# Reshaping an antibody interface against TatB

The target is preprotein translocase subunit TatB from a Nitrososphaerota archaeon, possibly one domain of it: MSKEIEISNEEITELETNSSSIDMEGEVCPYPQIIAREELKKIEPGGIVIIKTDHVMATKAVPQSVIEEISKYGIWKSGAGQYKIVLWKKSK

The starting binder is an antibody Fv: VH: EVQLVQSGAEVKKPGASVKVSCKASGYNFKYSLMHWVRQAPGQGLEWIGYIFPPIGETTYRRKFQGRVTMTADTSTSTVYMELSSLRSEDTAVYYCARLRVRGSPGTYWGQGTLVTVSS VL: DVQVTQSPSSLSASVGDRVTITCRSSQSVLDSDGYLGLSWYLHKPGKAPQLLIYEASNRASGVPDRFSGSGSGTDFTLTISSLQPEDFATYYCQQVDDSPFTFGQGTKVEIK

Structure prediction before any mutation:
């Protein structure tokens, strides 16, 4: 079953209240994936990492690169070619 | 406001090493590649390599492999480029730069550092 | 390594002229997201290079409309529709698809 959920505008606003977005706009593969992995190591189980990107392929590649480390992920899309990838770190 | 501020000019003898610093402010330093580019007198722009500051991963142009070392200190938002075994043909202005595949206005250049190698 | 070659190496032109500079890469610069990794820079002595065009055809912020980029795959063109006094400089293309991110050898645009 897919771990992916769709993120609404209201939901992303609330999520960013409790966590900040990491701006990876304009960076090439594989660096968004590397940052996702490194940031997931730094947070507590059950915490959230948010990656901002303007590369649509990153919305698939980033979650897949860390799929074993996360319980679920969400994609928010601005409609202007900007994306936020929300990664929930597994709990124990 | 994005700024890339480089260390001052250097004069070196052949065989020495030089270490140029580049201090970044006003953007997401630790999540962006930092590039180094040089221009020798009367020559074109030459890409040297880049560093990814969070993990220190580097990629160098083959002609510099073994002579160049790039490092980053994320706590001070500073990258360094060290070039060893200097030769007269290494005389150039060295730039640090954030280069962008997509999205202007994300491209920024340091002011340049003149490195002169003379006997 | 991807090589990029500019043509011509230099040209003489007058204010108001249409100027065309070409850049050819030894292999396609299309990345996995479908974007063209080809940039154009303007460079004057004593100043840092200035980005003009990114992704082959997009003008960077603050760049006048007289500058345009086009092309695909391996063949790219920078056009200045009506040359201005401040446009006398050296122009570089750079491929940014695959390391090493090589520059062309440059095209010097001189006043006639």
């Amino acid at each position: 079953m897919s771990k992916e959920i769709e993120i609404s505008n209201e939901e992303i606003t609330e999520l960013e209240t409790n966590s900040s977005s990491i701006d990876m706009e304009g960076e090439v593969c594989p660096y968004p994936q590397i940052i996702a992995r490194e940031e997931l190591k730094k947070i507590e189980p059950g915490g959230i990492v948010i990656i901002k990107t303007d590369h649509v392929m990153a919305t698939k590649a980033v979650p897949q690169s860390v799929i074993e480390e996360i319980s679920k992920y969400g994609i928010w899309k601005s409609g202007a070619g900007q994306y936020k990838i929300v990664l929930w770190k597994k709990s124990k | 406001e994005v700024q890339l501020v480089q260390s001052g000019a250097e004069v070196k003898k052949p065989g020495a090493s030089v270490k140029v610093s580049c201090k970044a402010s006003g953007y997401n330093f630790k999540y962006s590649l930092m590039h180094w580019v040089r221009q020798a007198p009367g020559q074109g722009l030459e890409w040297i390599g880049y560093i990814f500051p969070p993990i220190g991963e580097t990629t160098y142009r083959r002609k510099f492999q073994g002579r160049v070392t790039m490092t980053a200190d994320t706590s001070t938002s500073t990258v360094y480029m060290e070039l060893s075994s200097l030769r007269s043909e290494d005389t150039a202005v060295y730039y640090c730069a954030r280069l962008r595949v997509r999205g202007s206005p994300g491209t920024y250049w340091g002011q340049g550092t003149l490195v002169t190698v003379s006997s | 390594d991807v090589q990029v070659t500019q043509s011509p190496s230099s040209l003489s032109a007058s204010v108001g002229d249409r100027v065309t500079i070409t850049c050819r890469s030894s292999q396609s610069v299309l990345d996995s997201d479908g974007y063209l990794g080809l940039s154009w820079y303007l460079h004057k002595p004593g100043k840092a290079p200035q980005l003009l065009i990114y992704e082959a055809s997009n003008r960077a912020s603050g760049v006048p409309d007289r500058f345009s980029g086009s092309g695909s795959g391996t063949d790219f063109t920078l056009t200045i529709s009506s040359l201005q006094p401040e446009d006398f400089a050296t122009y570089y293309c750079q491929q940014v698809d695959d390391s090493p991110f090589t520059f062309g050898q440059g095209t010097k645009v001189e006043i006639k």

Binder residues carry H: or L: for the heavy or light chain, target residues have no prefix, and numbering is sequential along each chain. All structures are predicted, and the outcomes are computed from them, not measured.

The site has a helical face, where Y31, I34 and I35 offer nonpolar surface beside charged E38, E39 and K42. It also includes the loop from I22 to V28, with acidic D23, E25 and E27, and a patch of D54, H55 and M57. At the start, CDR-H2 lies on the helix, CDR-H1 spans helix and loop, CDR-H3 spans loop and patch, and CDR-L1 touches the patch.

## Step 1: H:P54Y + H:E57D + H:P105R

These three changes are predicted to boost binding. In CDR-H2, H:P54 rests only on I35, whereas tyrosine also reaches E38 and hydrogen-bonds to E39 and K42. Its ring and hydroxyl suit this border between nonpolar and charged surface. H:D57 packs against and hydrogen-bonds to target Y31, which the longer glutamate only grazes, while H:Y50 loses its bond to that residue.

In CDR-H3, H:R105 forms a salt bridge with D23 where proline has no lasting contact. Any of the three may contribute, and all carry forward.

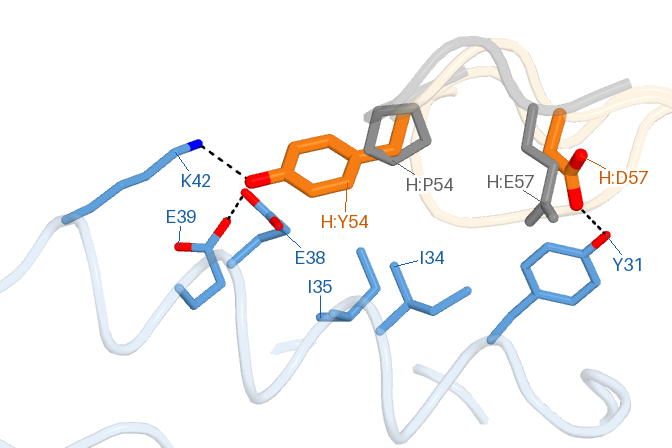
H:P54Y + H:E57D are shown with old side chains gray, new ones orange and target residues, including Y31, I35, E39 and K42, blue. In every panel, a dashed line is a polar contact in that particular model; the text goes by what most predictions agree on, which may be fewer bonds.

## Step 2: H:Y50F + H:I55F + H:D57L

Predicted affinity falls sharply with this CDR-H2 trio, which is discarded. Beforehand, H:Y50 and H:D57 lie against target Y31, the aspartate hydrogen-bonding to it, and H:I55 touches I34. The changes remove polar groups and add bulk, but the variant cannot be placed reliably on the target, so no new contacts explain the loss.

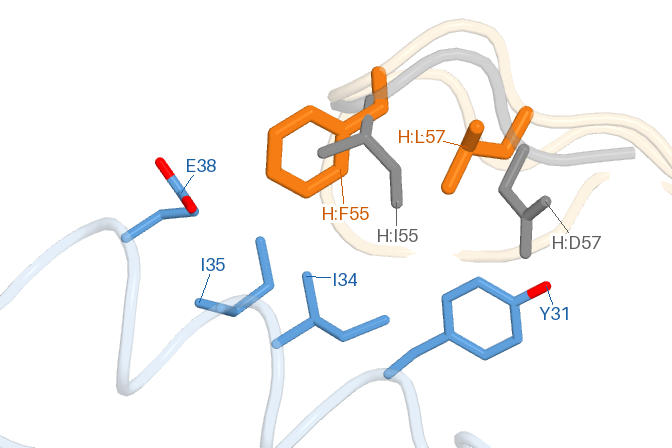
H:I55F + H:D57L appear beside target Y31, I34, I35 and E38.

## Step 3: H:D57M + H:R102S + H:S104N

This variant is expected to be a weaker binder than the step 1 design, which stays. H:M57 covers target Y31 and I34 but lacks the aspartate's hydrogen bond, although H:Y50 regains its own. In CDR-H3, H:R102 packs against and hydrogen-bonds to H55, while the short serine only skims the surface. H:N104 gains a backbone hydrogen bond to D54, apparently too little to compensate.

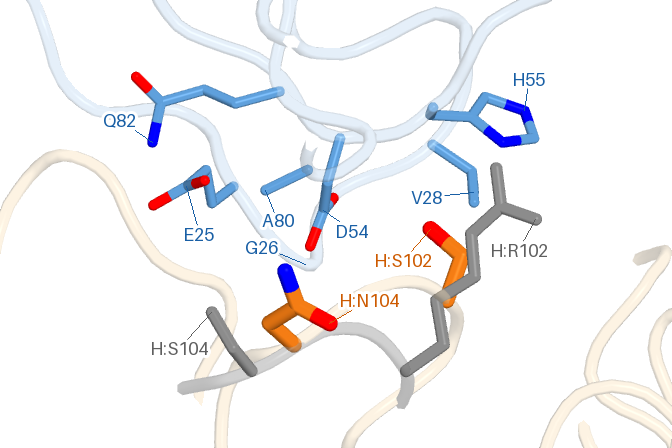
H:R102S + H:S104N appear near target G26, V28, D54 and H55.

## Step 4: H:L33S + H:I55N + H:V101H

Predicted affinity rises, and all three changes join the best design so far. In CDR-H1, H:S33 gives up leucine's packing against target E27 and Y31, keeps the backbone hydrogen bond to E27 and adds one through its hydroxyl. In CDR-H3, H:H101 settles against G26 and V28, which valine only brushes, and its backbone pairs with that of G26.

H:N55 largely releases I34, and H:Y50 recovers its bond to target Y31. A closer polar fit to the loop plausibly outweighs the lost packing.

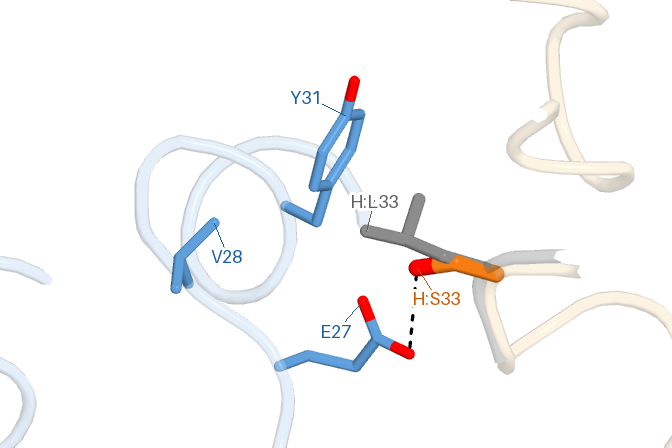
H:L33S is shown with target E27, V28 and Y31.

## Step 5: H:K30A + H:Y54A + H:R105S

Shortening these three side chains is predicted to diminish binding, so the step 4 design stays. H:A30 removes a positive CDR-H1 charge from beside K42, which in principle relieves repulsion. However, H:A54 scarcely reaches I35 where tyrosine covers I35 and E38. H:S105 loses the arginine's salt bridge, here with E25, along with its unfavorable closeness to K52. The lost contacts seem to matter more than the relief.

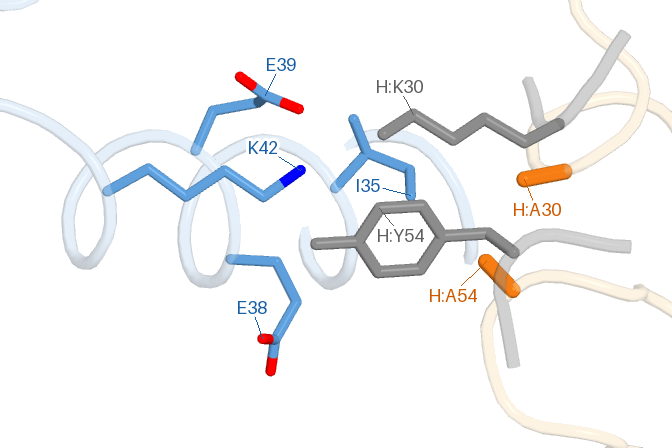
H:Y54A + H:K30A appear beside target I35, E38, E39 and K42.

## Step 6: L:D98N + L:P100I

With this CDR-L3 pair, the Fv is expected to be a stronger binder, and both changes carry forward. Neither position holds a lasting target contact before or after. Elsewhere, H:Y31 gains M24, H:R102 trades D54 for V28, and H:H101 loses its packing against G26. An indirect effect on neighboring loops is possible, but the contacts do not explain the gain.

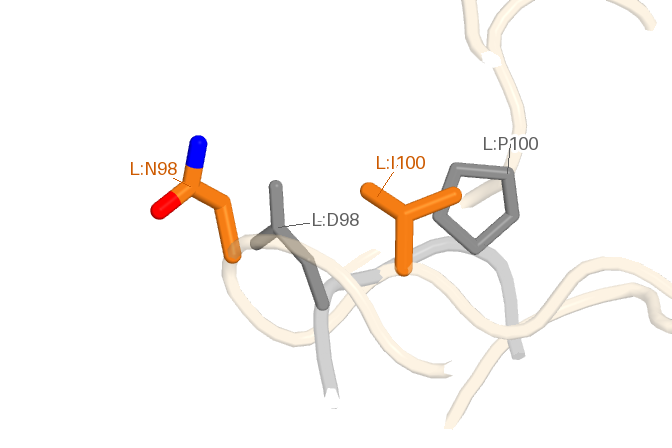
L:D98N + L:P100I are shown with no target residue close enough to draw.

## Step 7: H:Y50F + H:F52Y + H:H101G

Predicted affinity falls relative to the step 6 design, which remains the best design so far. H:F50 touches target Y31 and V28 but has no hydroxyl for the bond to Y31. H:Y52 keeps the helix contacts and loses M24. H:G101 gives up both V28 and the backbone bond to G26, perhaps because glycine leaves CDR-H3 more flexible. New light-chain contacts with V28 and C29 appear insufficient to offset this.

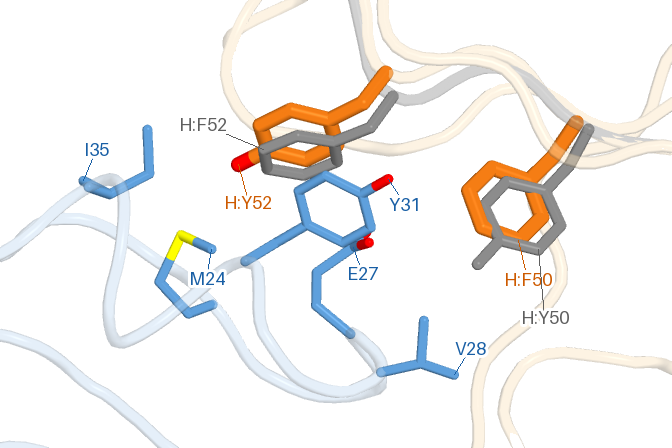
H:F52Y + H:Y50F appear with target M24, V28, Y31 and I35.

## Step 8: H:Y31L + H:Y50H + H:F52L

Replacing these three aromatics is predicted to diminish binding, and the changes are dropped. H:Y31 touches I22, M24 and I35 and hydrogen-bonds to E39, whereas leucine retains only I35. H:H50 still bonds to target Y31, and H:L52 exchanges M24 for I34. The large rings may help span loop and helix, though the binder also shifts position, which blurs individual effects.

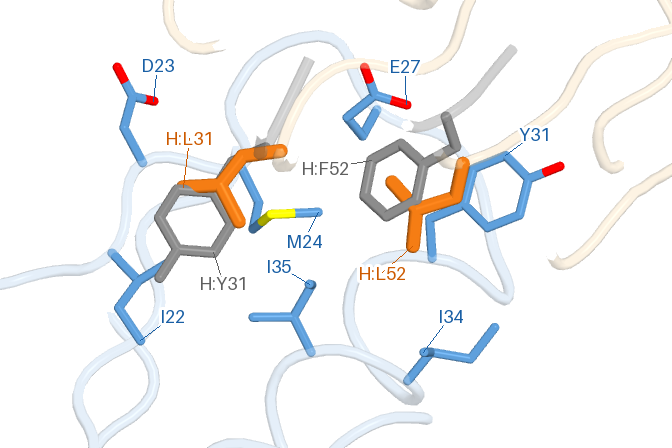
H:Y31L + H:F52L are shown near target I22, M24, Y31, I34 and I35.

## Step 9: H:H101S + H:R102N + H:R105Y

This CDR-H3 variant is expected to be a much weaker binder and is set aside. H:S101 only grazes G26, without histidine's backbone bond or V28 contact. H:N102 lets go of V28 and H55, and H:Y105 loses the salt bridges to D23 and E25. Removing two positive charges near an acidic loop is a likely cost, even though L:Y35 picks up V28 and H55.

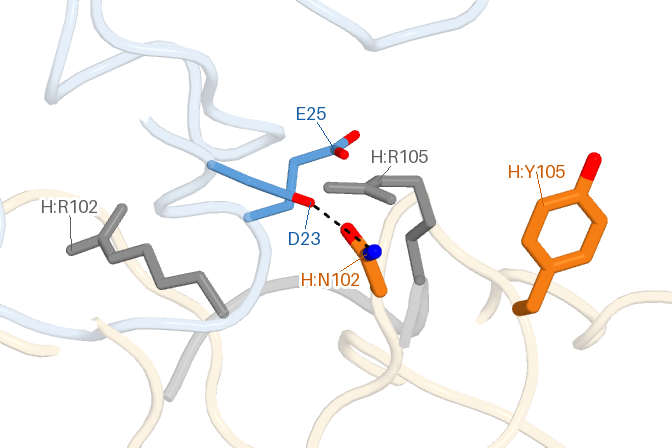
H:R102N + H:R105Y appear with target D23 and E25, the old binder overlaid on the new pose.

## Step 10: H:Y54L + H:N55I + H:R105P

Predicted affinity falls steeply, and none of these changes is kept. H:I55 restores packing against I34. But H:L54 only brushes the helix and cannot make tyrosine's bonds to E39 and K42, while H:P105 abandons D23 and E25. The recovered nonpolar contact seems a poor exchange for those polar ones.

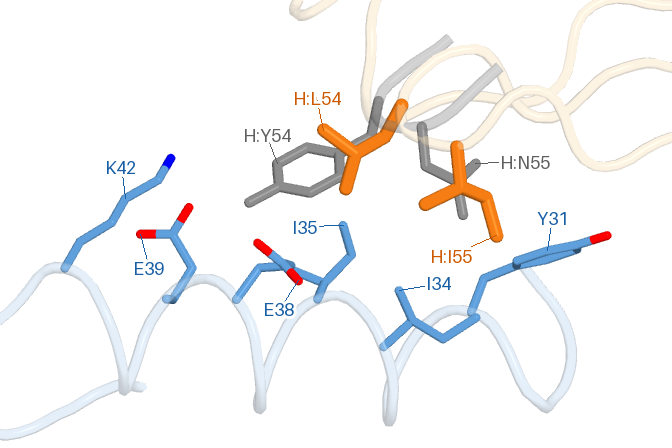
H:Y54L + H:N55I appear beside target I34, I35, E38, E39 and K42.

## Step 11: H:Y54L + H:H101S + H:R105P

This combination is predicted to diminish binding greatly and is discarded. H:S101 loses V28, but this time keeps the backbone pairing with G26 and adds hydrogen bonds to G26 and H55. H:L54 again loses the bonds to E39 and K42, and H:P105 the salt bridges, although H:R98 takes up D23. Suspicion falls on the two changes shared with step 10.

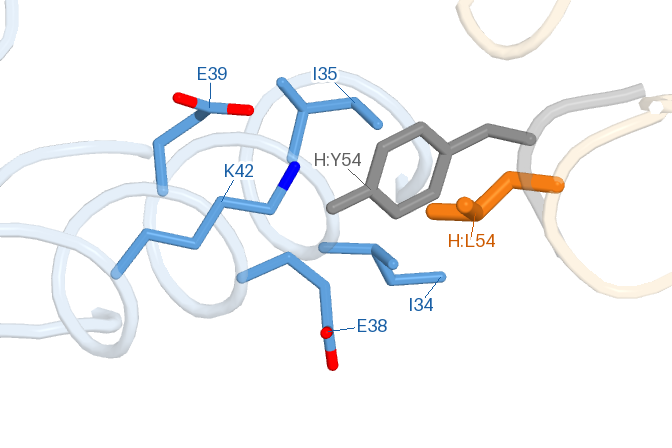
H:Y54L is shown with target I34, I35, E38, E39 and K42.

## Step 12: H:Y31L + H:Y54L

Swapping both tyrosines for leucine is expected to give a far weaker binder, so they stay. Both leucines touch I35, and H:L31 keeps M24, but the packing against I22 and E38 and the hydrogen bonds to E39 and K42 disappear. Since H:R105 is still present, this suggests that at least one tyrosine matters in its own right.

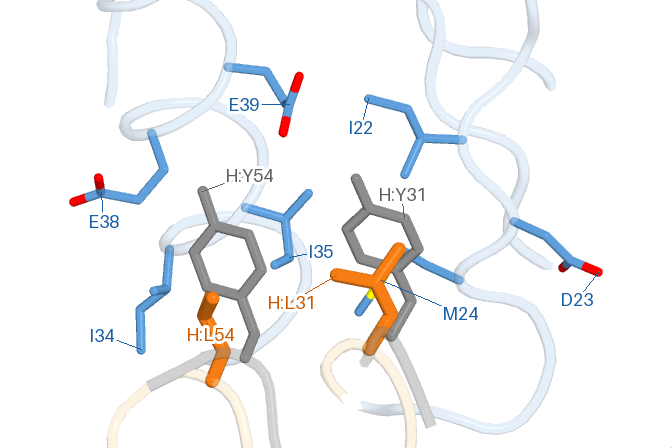
H:Y31L + H:Y54L appear near target I22, M24, I35, E38 and E39.

## Step 13: H:S32R + H:S33N + H:R105P

Predicted affinity falls far below that of the best design so far. Locally, CDR-H1 gains contacts: H:R32 turns a glancing touch on E27 into a salt bridge and bonds to the E25 backbone, while H:N33 keeps serine's bonds to E27 and adds packing. Yet H:P105 loses D23 and E25, and H:D57 releases target Y31. An arginine elsewhere along the acidic loop does not appear to make up for these losses.

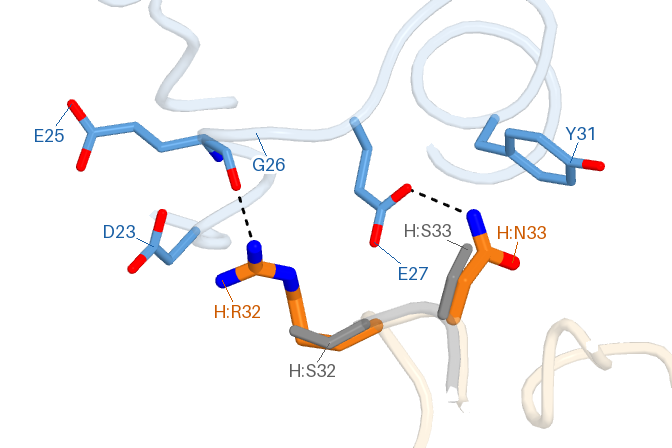
H:S33N + H:S32R are shown with target D23, E25, G26, E27 and Y31.

## Step 14: H:Y50F + H:H101Y

These two aromatic swaps are predicted to diminish binding and are not retained. H:Y101 reproduces histidine's contacts with G26 and V28. H:F50 stays against target Y31 but loses the hydrogen bond, and H:Y54 loses its bond to E39. The missing hydroxyl is a candidate cause, but it is never tested alone, and step 1 gains despite losing the same bond to target Y31.

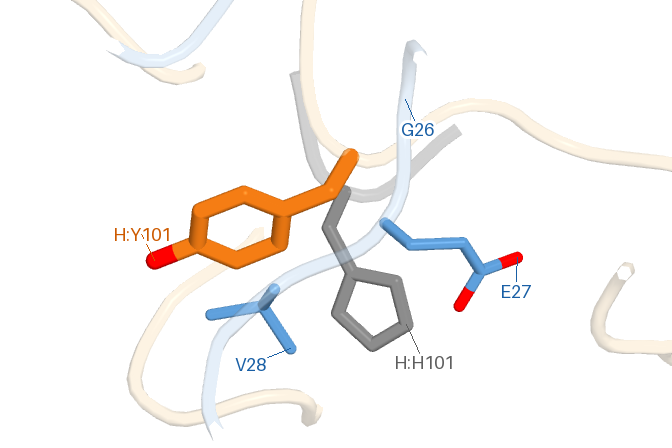
H:H101Y appears beside target G26, E27 and V28.

## Step 15: H:K30T + H:Y50G + H:R100S

A much weaker binder is expected from this trio, and it is dropped. H:T30 removes the like charge near K42, but H:G50 loses target Y31 altogether. H:S100 lacks arginine's bond to the E25 backbone and only skims G26. H:Y54 and H:H101 also lose their hydrogen bonds, suggesting that removing large side chains unsettles the wider interface.

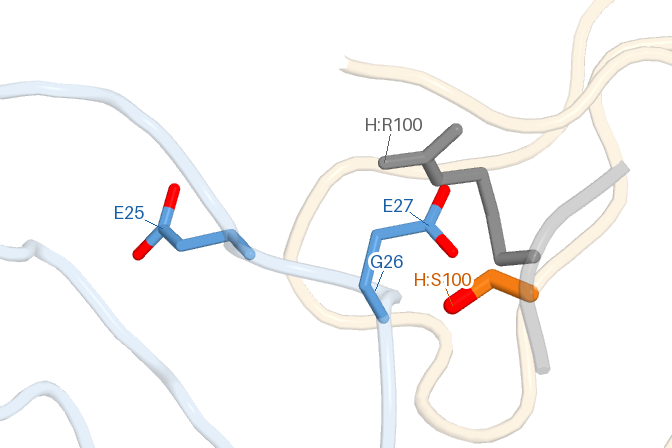
H:R100S is shown with target E25, G26 and E27.

## Step 16: H:Y54L + H:R105P

Predicted affinity falls sharply with this pair, leaving the step 6 design in place. H:L54 retains only E38, and H:P105 forfeits both salt bridges. H:Y31 bonds to K42 and H:R100 pairs with D23, apparently without compensating. The pair thus suffices for a large predicted loss without the third change of step 10 or 11, though its two effects are not separated.

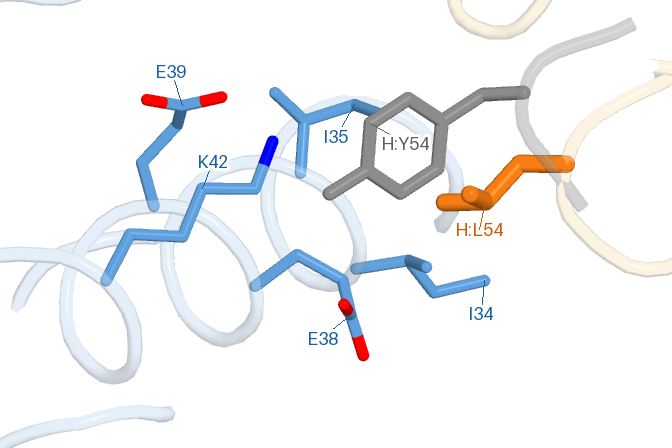
H:Y54L appears near target I34, I35, E38, E39 and K42.

## The resulting design

The overall best is the step 6 design, combining H:L33S + H:P54Y + H:I55N + H:E57D + H:V101H + H:P105R + L:D98N + L:P100I. It is expected to be a far stronger binder than the start, and its interface is predicted with confidence.

Its sequence is: VH: EVQLVQSGAEVKKPGASVKVSCKASGYNFKYSSMHWVRQAPGQGLEWIGYIFPYNGDTTYRRKFQGRVTMTADTSTSTVYMELSSLRSEDTAVYYCARLRHRGSRGTYWGQGTLVTVSS VL: DVQVTQSPSSLSASVGDRVTITCRSSQSVLDSDGYLGLSWYLHKPGKAPQLLIYEASNRASGVPDRFSGSGSGTDFTLTISSLQPEDFATYYCQQVDNSIFTFGQGTKVEIK

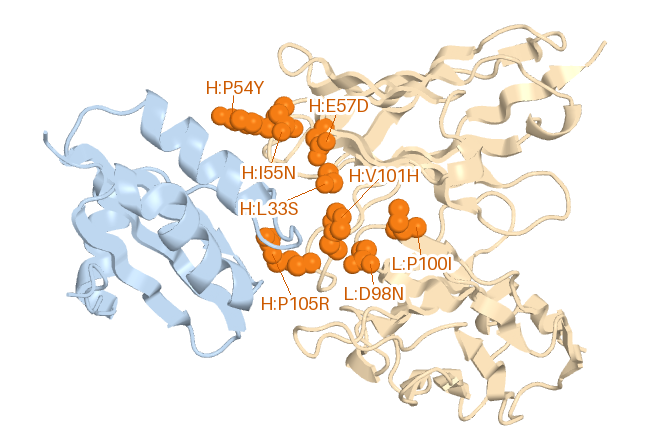
The whole final complex shows the target pale blue, the binder pale orange and side chains that differ from the start as orange spheres.

## What this target wants

Because every step combines changes, preferences at single positions are inferences. Along the helix, the predictions favor aromatic rings with polar tips: H:Y31 and H:Y54 cover I35 and bond to the charged edge at E39 and K42, while H:Y50 joins the short, polar H:D57 around target Y31. H:F52 links this face to M24.

At the acidic loop, they favor hydrogen bonding and well-placed positive charge: small H:S33 at E27, H:R100 at the E25 backbone, H:H101 at G26 and V28, and H:R105 at D23 and E25. The long H:R102 reaches V28 and H55. The light chain touches little beyond M57, through L:D33, so the favored L:N98 and L:I100 probably act indirectly.

The predictions disfavor trading the interface tyrosines for nonpolar or tiny side chains, or stripping CDR-H3 of its arginines. Neither relieving the repulsion at H:K30 nor adding packing against I34 rescues the variants that do so.